Student: How does a small binder grip a site where oily and aromatic side chains lie among charged groups and exposed backbone? The target is a cupin from Actinomycetes, possibly one domain of it, and the binder is a 66-residue minibinder.

Target: MDGDADRNGEEERPRQFFFDVNELPGRTNVDIMGDSEETRQYLDLFGRDLVTRTILQSPQLCVYHETAAPGEKVKPHRHGTHQLNYVLRGELIFGRRHVGAGMGFFTPDLLYAWRAGDEGAEWIEIHAGQPGIFVDQRSS

Starting design: SEFEKFVKKNGSPEAQKKALELLEKLKKEGASPEEIQRRVYKLILKEFKKLTKDNIYEIRQILKKI

Tutor: It has to cover the oily surfaces while finding partners for the polar groups it buries. Every structure and binding outcome here is computed, not measured.

Student: Binder Ile56 rests against target Ile32 and Met33. Is the Ile56→Ala variant a weaker or stronger partner?

Tutor: Much weaker, the prediction suggests, with no reliable binding pose. Alanine is probably too short to cover these hydrophobic side chains.

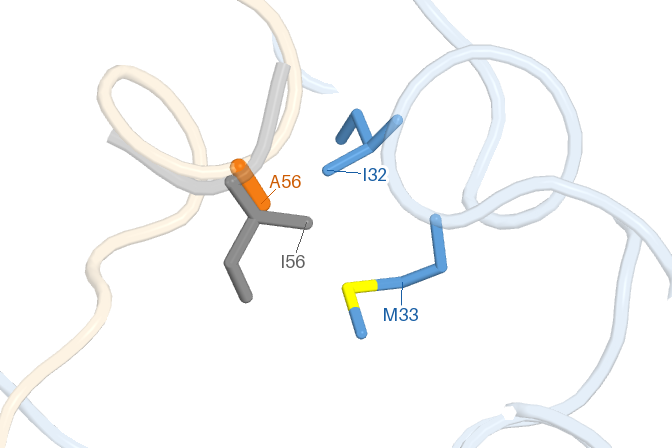
Binder Ile56→Ala beside target Ile32 and Met33, with the old side chain gray, the new one orange and target residues blue. Throughout, dashed lines are the polar contacts of just the one model drawn; some don't hold up in repeat predictions, and the text doesn't count them.

Student: Binder Lys50 hydrogen-bonds to the target backbone at Gly80 and Gln130. Binder Arg60 does so at Asp31, Ile32 and Met33, and leans on Met33. What is your estimate for Lys50→Arg with Arg60→Tyr?

Tutor: The pair strengthens binding, by this estimate, and both carry forward in the best design so far. Arg50 keeps the backbone bonds and adds packing against target Gly80, while Tyr60 gives up its predecessor's bonds and lies over target Met33 and Gly34. Binder Tyr57 gains a hydrogen bond to target Arg27 and contact with Ile32. Broader packing may explain the gain, though neither substitution can be credited alone.

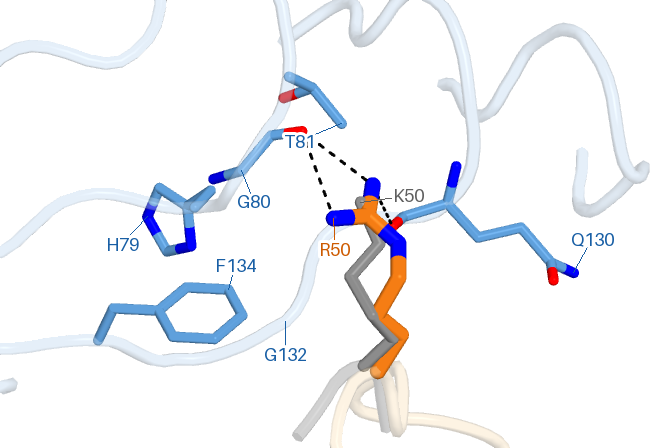
Binder Lys50→Arg near target Gly80 and Gln130.

Student: Binder Leu51 grazes target Pro131 and Gly132. Binder Lys53 hydrogen-bonds to target Asn29 and Thr52, touches Ile32 and forms a salt bridge with Glu66. Does Leu51→Glu with Lys53→Gln leave binding intact?

Tutor: No, predicted binding is badly impaired, and the binder's placement becomes uncertain. Glutamine cannot form the salt bridge, and glutamate may unsettle the binder's loop; either could be responsible.

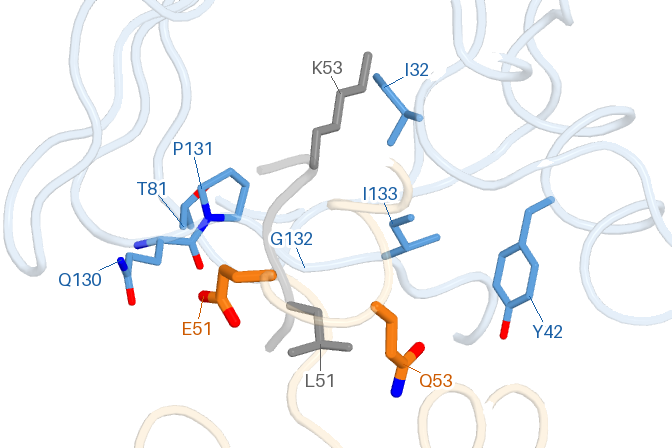
Binder Leu51→Glu and Lys53→Gln, overlaid on the earlier pose, near target Ile32, Pro131 and Gly132.

Student: Binder Tyr60 covers target Met33 and Gly34. Up, down or flat: how does Tyr60→Ile affect binding?

Tutor: Sharply down in the prediction, with no dependable complex. Hydrophobicity alone seems insufficient, and isoleucine, branched close to the backbone, may fit this surface poorly.

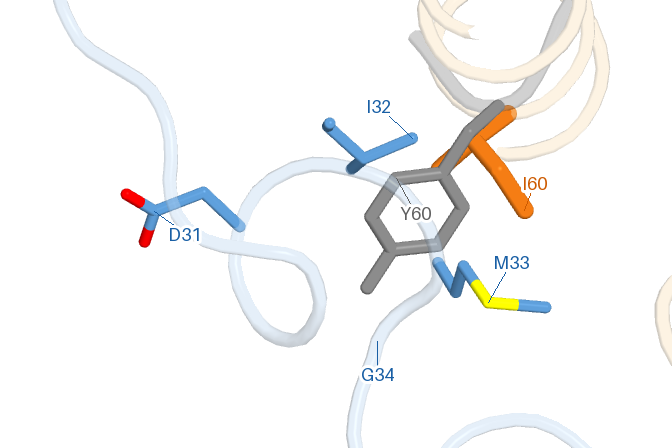
Binder Tyr60→Ile beside target Ile32, Met33 and Gly34.

Student: Binder Lys42 lies against target Glu38. Is binding impaired by Lys42→Asn?

Tutor: Yes, severely, as modelled, and no trustworthy pose emerges. Short, neutral asparagine probably lacks the reach and charge that suit an acidic neighbour.

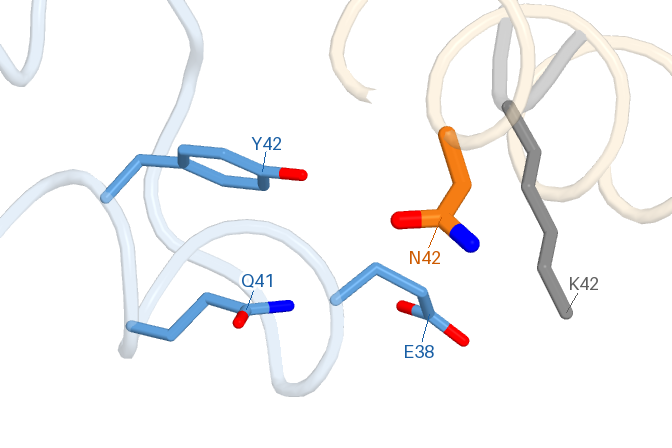
Binder Lys42→Asn near target Glu38, Gln41 and Tyr42.

Student: Is Leu51→Met with Lys53→Ala likely to strengthen binding? The leucine skims target Pro131 and Gly132, and the lysine engages target Asn29, Ile32, Thr52 and Glu66.

Tutor: No, it is expected to weaken binding greatly, leaving no clear pose. Alanine cannot supply lysine's hydrogen bonds or charge, a plausible cause, although methionine may contribute too.

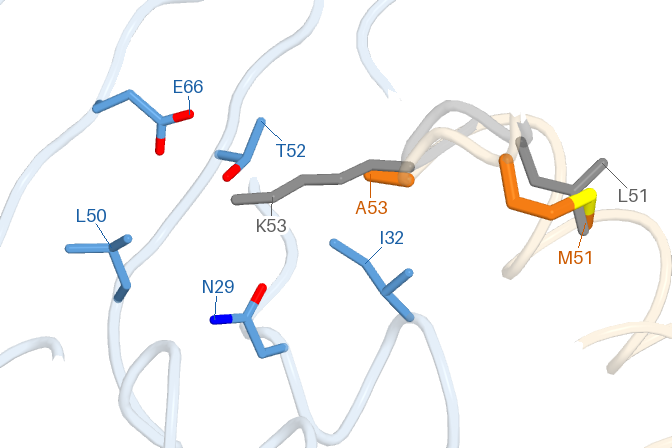
Binder Leu51→Met and Lys53→Ala, overlaid on the earlier pose, near target Asn29, Thr52 and Glu66.

Student: Binder Arg38 touches target Glu38, and binder Ile56 meets target Ile32 and Met33. Does Arg38→Lys with Ile56→Thr make a weaker or stronger partner?

Tutor: A far weaker one, by prediction, without a settled placement. A polar hydroxyl probably suits that oily patch poorly. Together with the alanine result, this suggests position 56 needs hydrophobic bulk, but Arg38→Lys may share the blame.

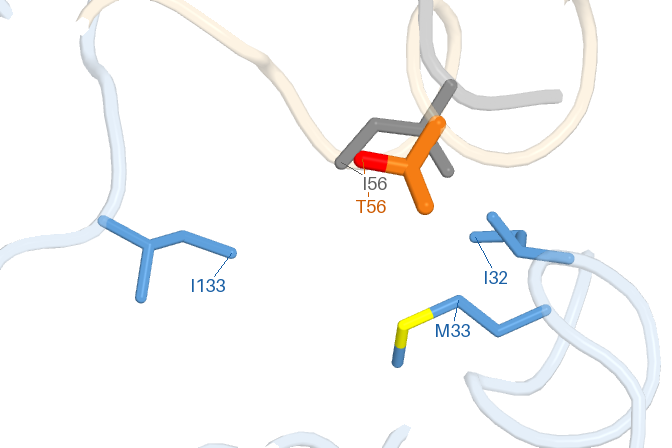
Binder Ile56→Thr beside target Ile32, Met33 and Ile133.

Student: Binder Leu51 only brushes target Pro131 and Gly132. Would you estimate that Leu51→Gly alone strengthens, weakens or preserves binding?

Tutor: It weakens predicted binding greatly, and the pose becomes unreliable. Such faint contacts do not explain that. Leucine may support the shape of the binder's loop, which flexible glycine could loosen.

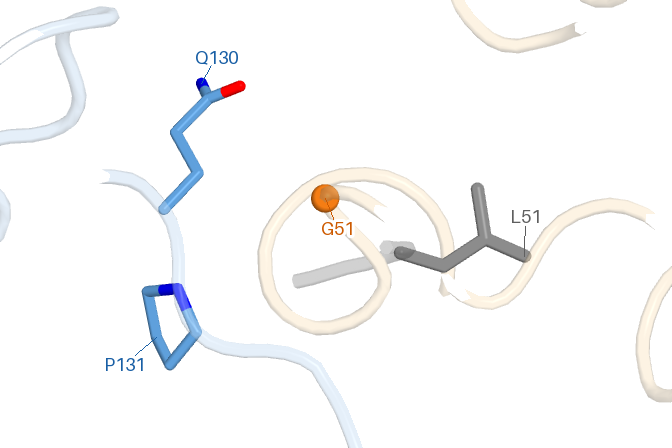
Binder Leu51→Gly, overlaid on the earlier pose, near target Gln130 and Pro131.

Student: The binder's own Thr52 hydrogen-bonds to target Gln57 and sits against Gln130 and Pro131. Does Thr52→Tyr leave binding intact?

Tutor: Yes, and it greatly improves predicted binding. The ring settles among target Phe46, Tyr64, His79, His127, Pro131 and Ile133, and a hydrogen bond to target Glu125 replaces the one to Gln57. Tyrosine apparently fills a ring-lined pocket beyond threonine's reach while finding a partner for its hydroxyl. Nearby packing shifts too, with binder Arg50 gaining target Gln130 and binder Lys53 losing target Ile32. Tyr52 joins Arg50 and Tyr60 in the best design so far.

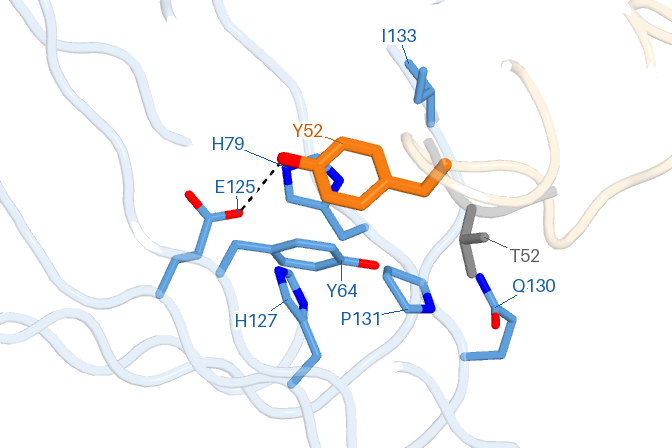
Binder Thr52→Tyr among target Tyr64, His79, Glu125 and His127.

Student: Binder Arg50 bonds to the backbone of target Gly80 and Gln130, while binder Leu51 grazes target Pro131, Gly132 and Ile133. Up, down or flat for Arg50→Asn with Leu51→Tyr?

Tutor: Far down, as computed. Asn50 makes only glancing contact, and Tyr51 touches as lightly as leucine. Binder Asn55 gains a hydrogen bond to target Gln57. Asparagine at 50 seems too short for the backbone bonds, though the tyrosine could also disturb the loop.

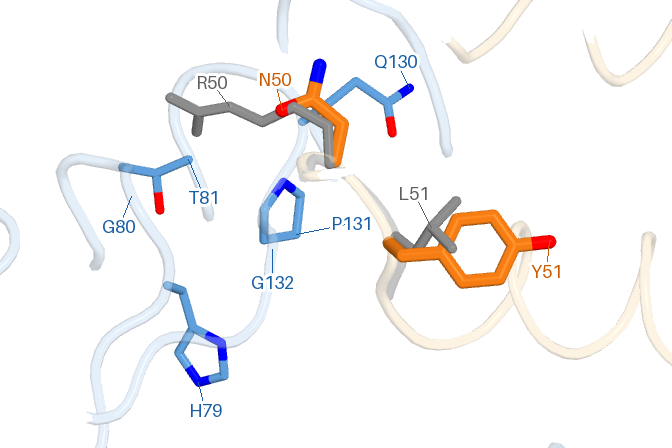
Binder Arg50→Asn and Leu51→Tyr near target Gly80, Gln130 and Pro131.

Student: Binder Leu45 contacts target Glu38 and Tyr42, with a backbone hydrogen bond to the latter, and binder Tyr52 fills the pocket. Is binding impaired by Leu45→Lys with Tyr52→Gly?

Tutor: Yes, heavily, in the prediction, with no convincing pose. Glycine would empty the pocket, and lysine puts a charge where leucine offers nonpolar packing, so both may cost something.

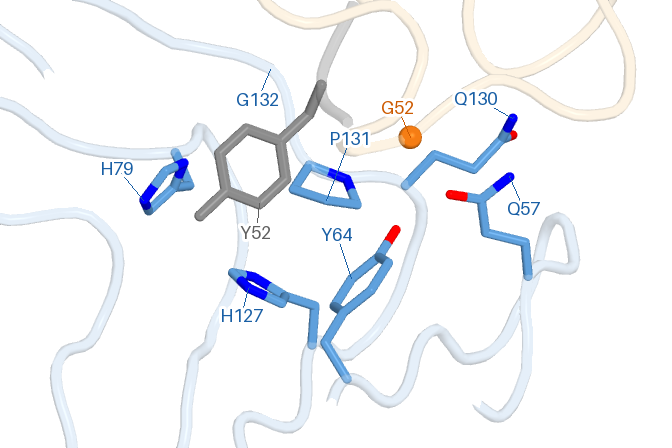
Binder Tyr52→Gly among target Tyr64, His79 and His127.

Student: Binder Arg50 holds target Gly80 and Gln130, and binder Tyr60 now covers target Ile32, Met33 and Gly34. Is Arg50→Lys with Tyr60→Glu likely to strengthen binding?

Tutor: No, a large loss is predicted, and the arrangement is uncertain. A carboxylate probably pays to shed water against that largely nonpolar patch, although the effect of the lysine is not separated.

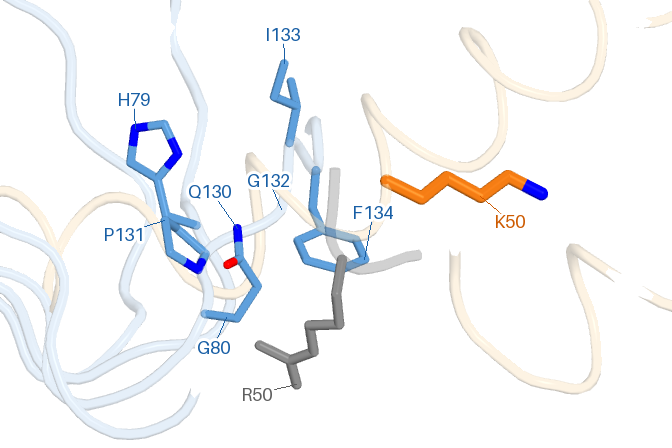
Binder Arg50→Lys, overlaid on the earlier pose, near target Gly80 and Gln130.

Student: Binder Asn55 scarcely reaches target Gln130. Is the Asn55→Asp variant a weaker or stronger partner?

Tutor: Weaker, it appears from the model. Asp55 gains a hydrogen bond to target Gln57, but binder Arg50 loses its packing against target Gln130. The new bond may not repay the cost of bringing a charge to the interface.

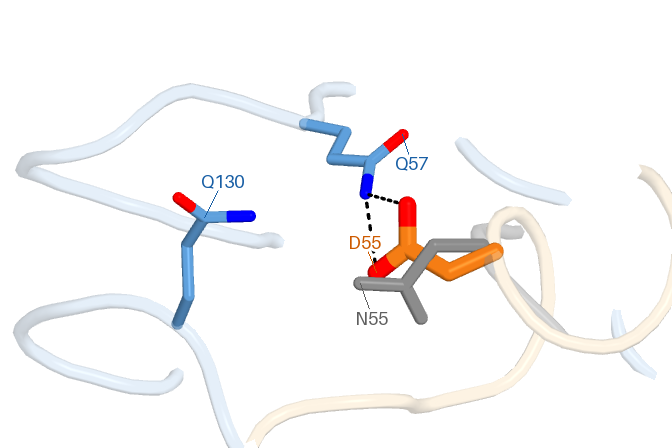
Binder Asn55→Asp beside target Gln57 and Gln130.

Student: Binder Lys49 rests on target Phe134. What is your best estimate for Lys49→Thr?

Tutor: It roughly preserves predicted binding. Threonine also rests on Phe134, suggesting that this contact needs neither length nor charge. With no clear gain, the best design so far keeps Lys49.

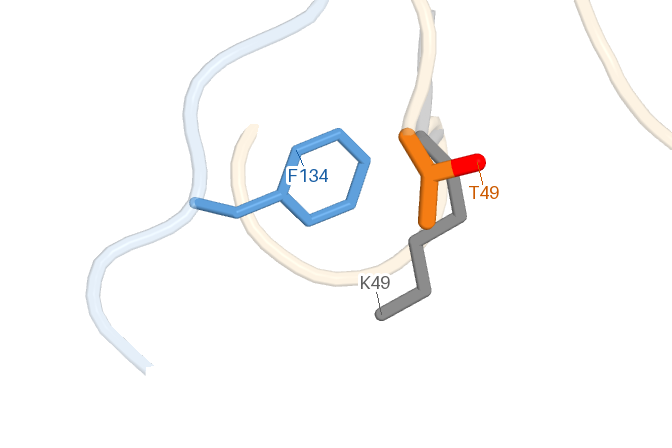
Binder Lys49→Thr beside target Phe134.

Student: Binder Tyr52 occupies the pocket by target Glu125, and binder Tyr57 lies against target Arg27, Asp31 and Ile32. Does Tyr52→Thr with Tyr57→Phe leave binding intact?

Tutor: No, modelled binding is greatly impaired. The threonine returns to target Gln57, Gln130 and Pro131, while Phe57 keeps the tyrosine's packing. The vacated pocket is the likelier cause, given the effect of Thr52→Tyr alone.

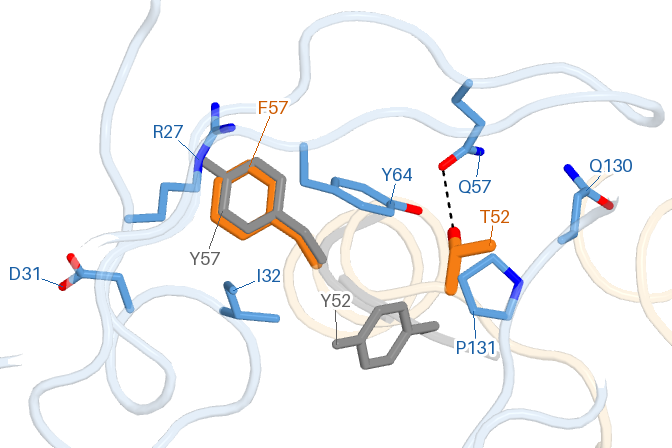
Binder Tyr52→Thr and Tyr57→Phe near target Arg27, Ile32, Gln57 and Tyr64.

Student: With binder Arg50 on target Gly80 and Gln130, and binder Tyr60 on target Ile32 through Gly34, does Arg50→Lys with Tyr60→Arg send binding up, down or leave it flat?

Tutor: Down, by prediction. Both restored residues hydrogen-bond to the target, but Lys50 lacks the packing against Gly80, and binder Leu45 loses its contact with target Glu38 and its bond to target Tyr42. Again, packing seems to outweigh the extra hydrogen bonds for this pair.

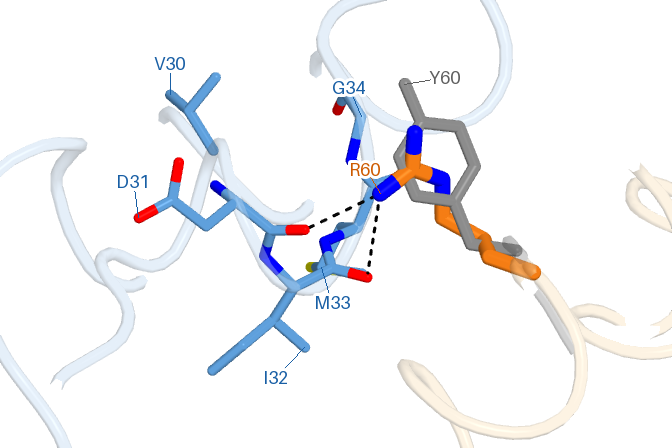
Binder Tyr60→Arg beside target Asp31, Ile32, Met33 and Gly34.

Student: Binder Lys49 touches target Phe134, and binder Tyr60 covers the patch around target Met33. Is binding impaired by Lys49→Ser with Tyr60→Ala?

Tutor: Yes, it is predicted to be impaired. Ser49 still meets Phe134, but Ala60 only brushes target Ile32. The lost ring is the likelier cause, and a salt bridge gained between binder Arg38 and target Glu38 apparently does not compensate.

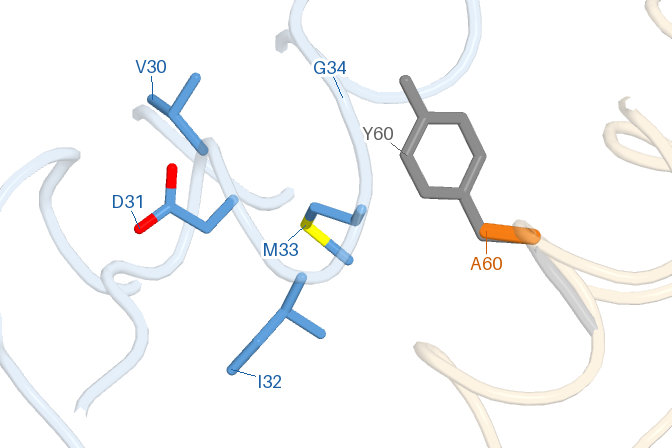
Binder Tyr60→Ala beside target Ile32, Met33 and Gly34.

Student: Binder Lys53 bonds to target Asn29, Thr52 and Glu66 and now leans on Tyr64, while binder Tyr60 spans target Ile32 through Gly34. Is Lys53→Asp with Tyr60→Phe likely to strengthen binding?

Tutor: No, computed binding falls steeply, with no credible pose. Aspartate would face the like charge of target Glu66, which seems more disruptive than removing a hydroxyl at 60, though the effects are not isolated.

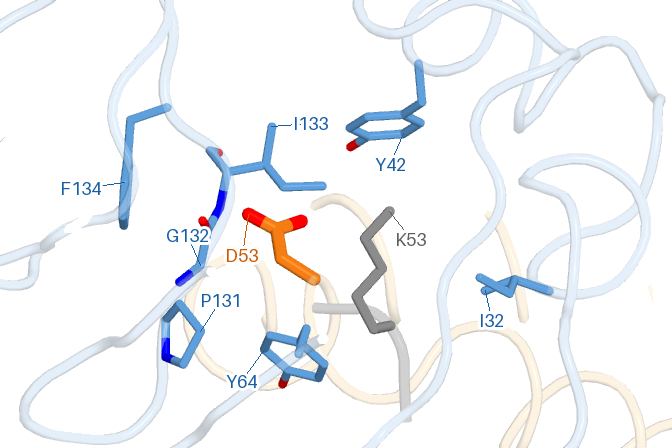
Binder Lys53→Asp, overlaid on the earlier pose, near target Ile32, Tyr42 and Tyr64.

Student: Which design is best overall?

Tutor: The one carrying Lys50→Arg, Thr52→Tyr and Arg60→Tyr. It is predicted to bind far better than the start, with a confidently modelled interface.

Final design: SEFEKFVKKNGSPEAQKKALELLEKLKKEGASPEEIQRRVYKLILKEFKRLYKDNIYEIYQILKKI

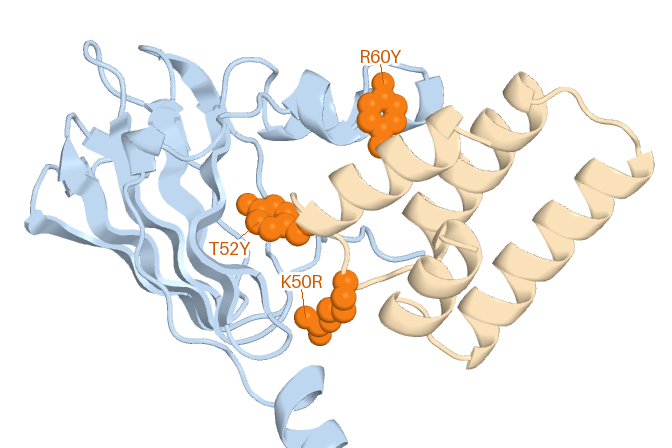
The final complex, with the target pale blue, the binder pale orange and the substituted Arg50, Tyr52 and Tyr60 side chains as orange spheres.

Student: So what does this target want from a binder?

Tutor: Most clearly, the predictions favor a tyrosine at binder position 52, filling the ring-lined pocket and bonding to target Glu125. Over target Ile32, Met33 and Gly34, they favor hydrophobic bulk at binder position 56 and a broad ring at 60, with Tyr57 alongside. Long, positive side chains suit the polar sites: binder Arg50 at the backbone of target Gly80 and Gln130, binder Lys53 at target Glu66, and binder Lys42 at target Glu38. The evidence for 50 and 53 comes only from paired substitutions.

The predictions also favor keeping binder Leu51 despite its faint contacts, while position 49 accepts threonine. They argue against shrinking 42, 52 or 56, placing glycine at 51 or isoleucine at 60, and introducing acidic side chains at 55 or, probably, 53 and 60.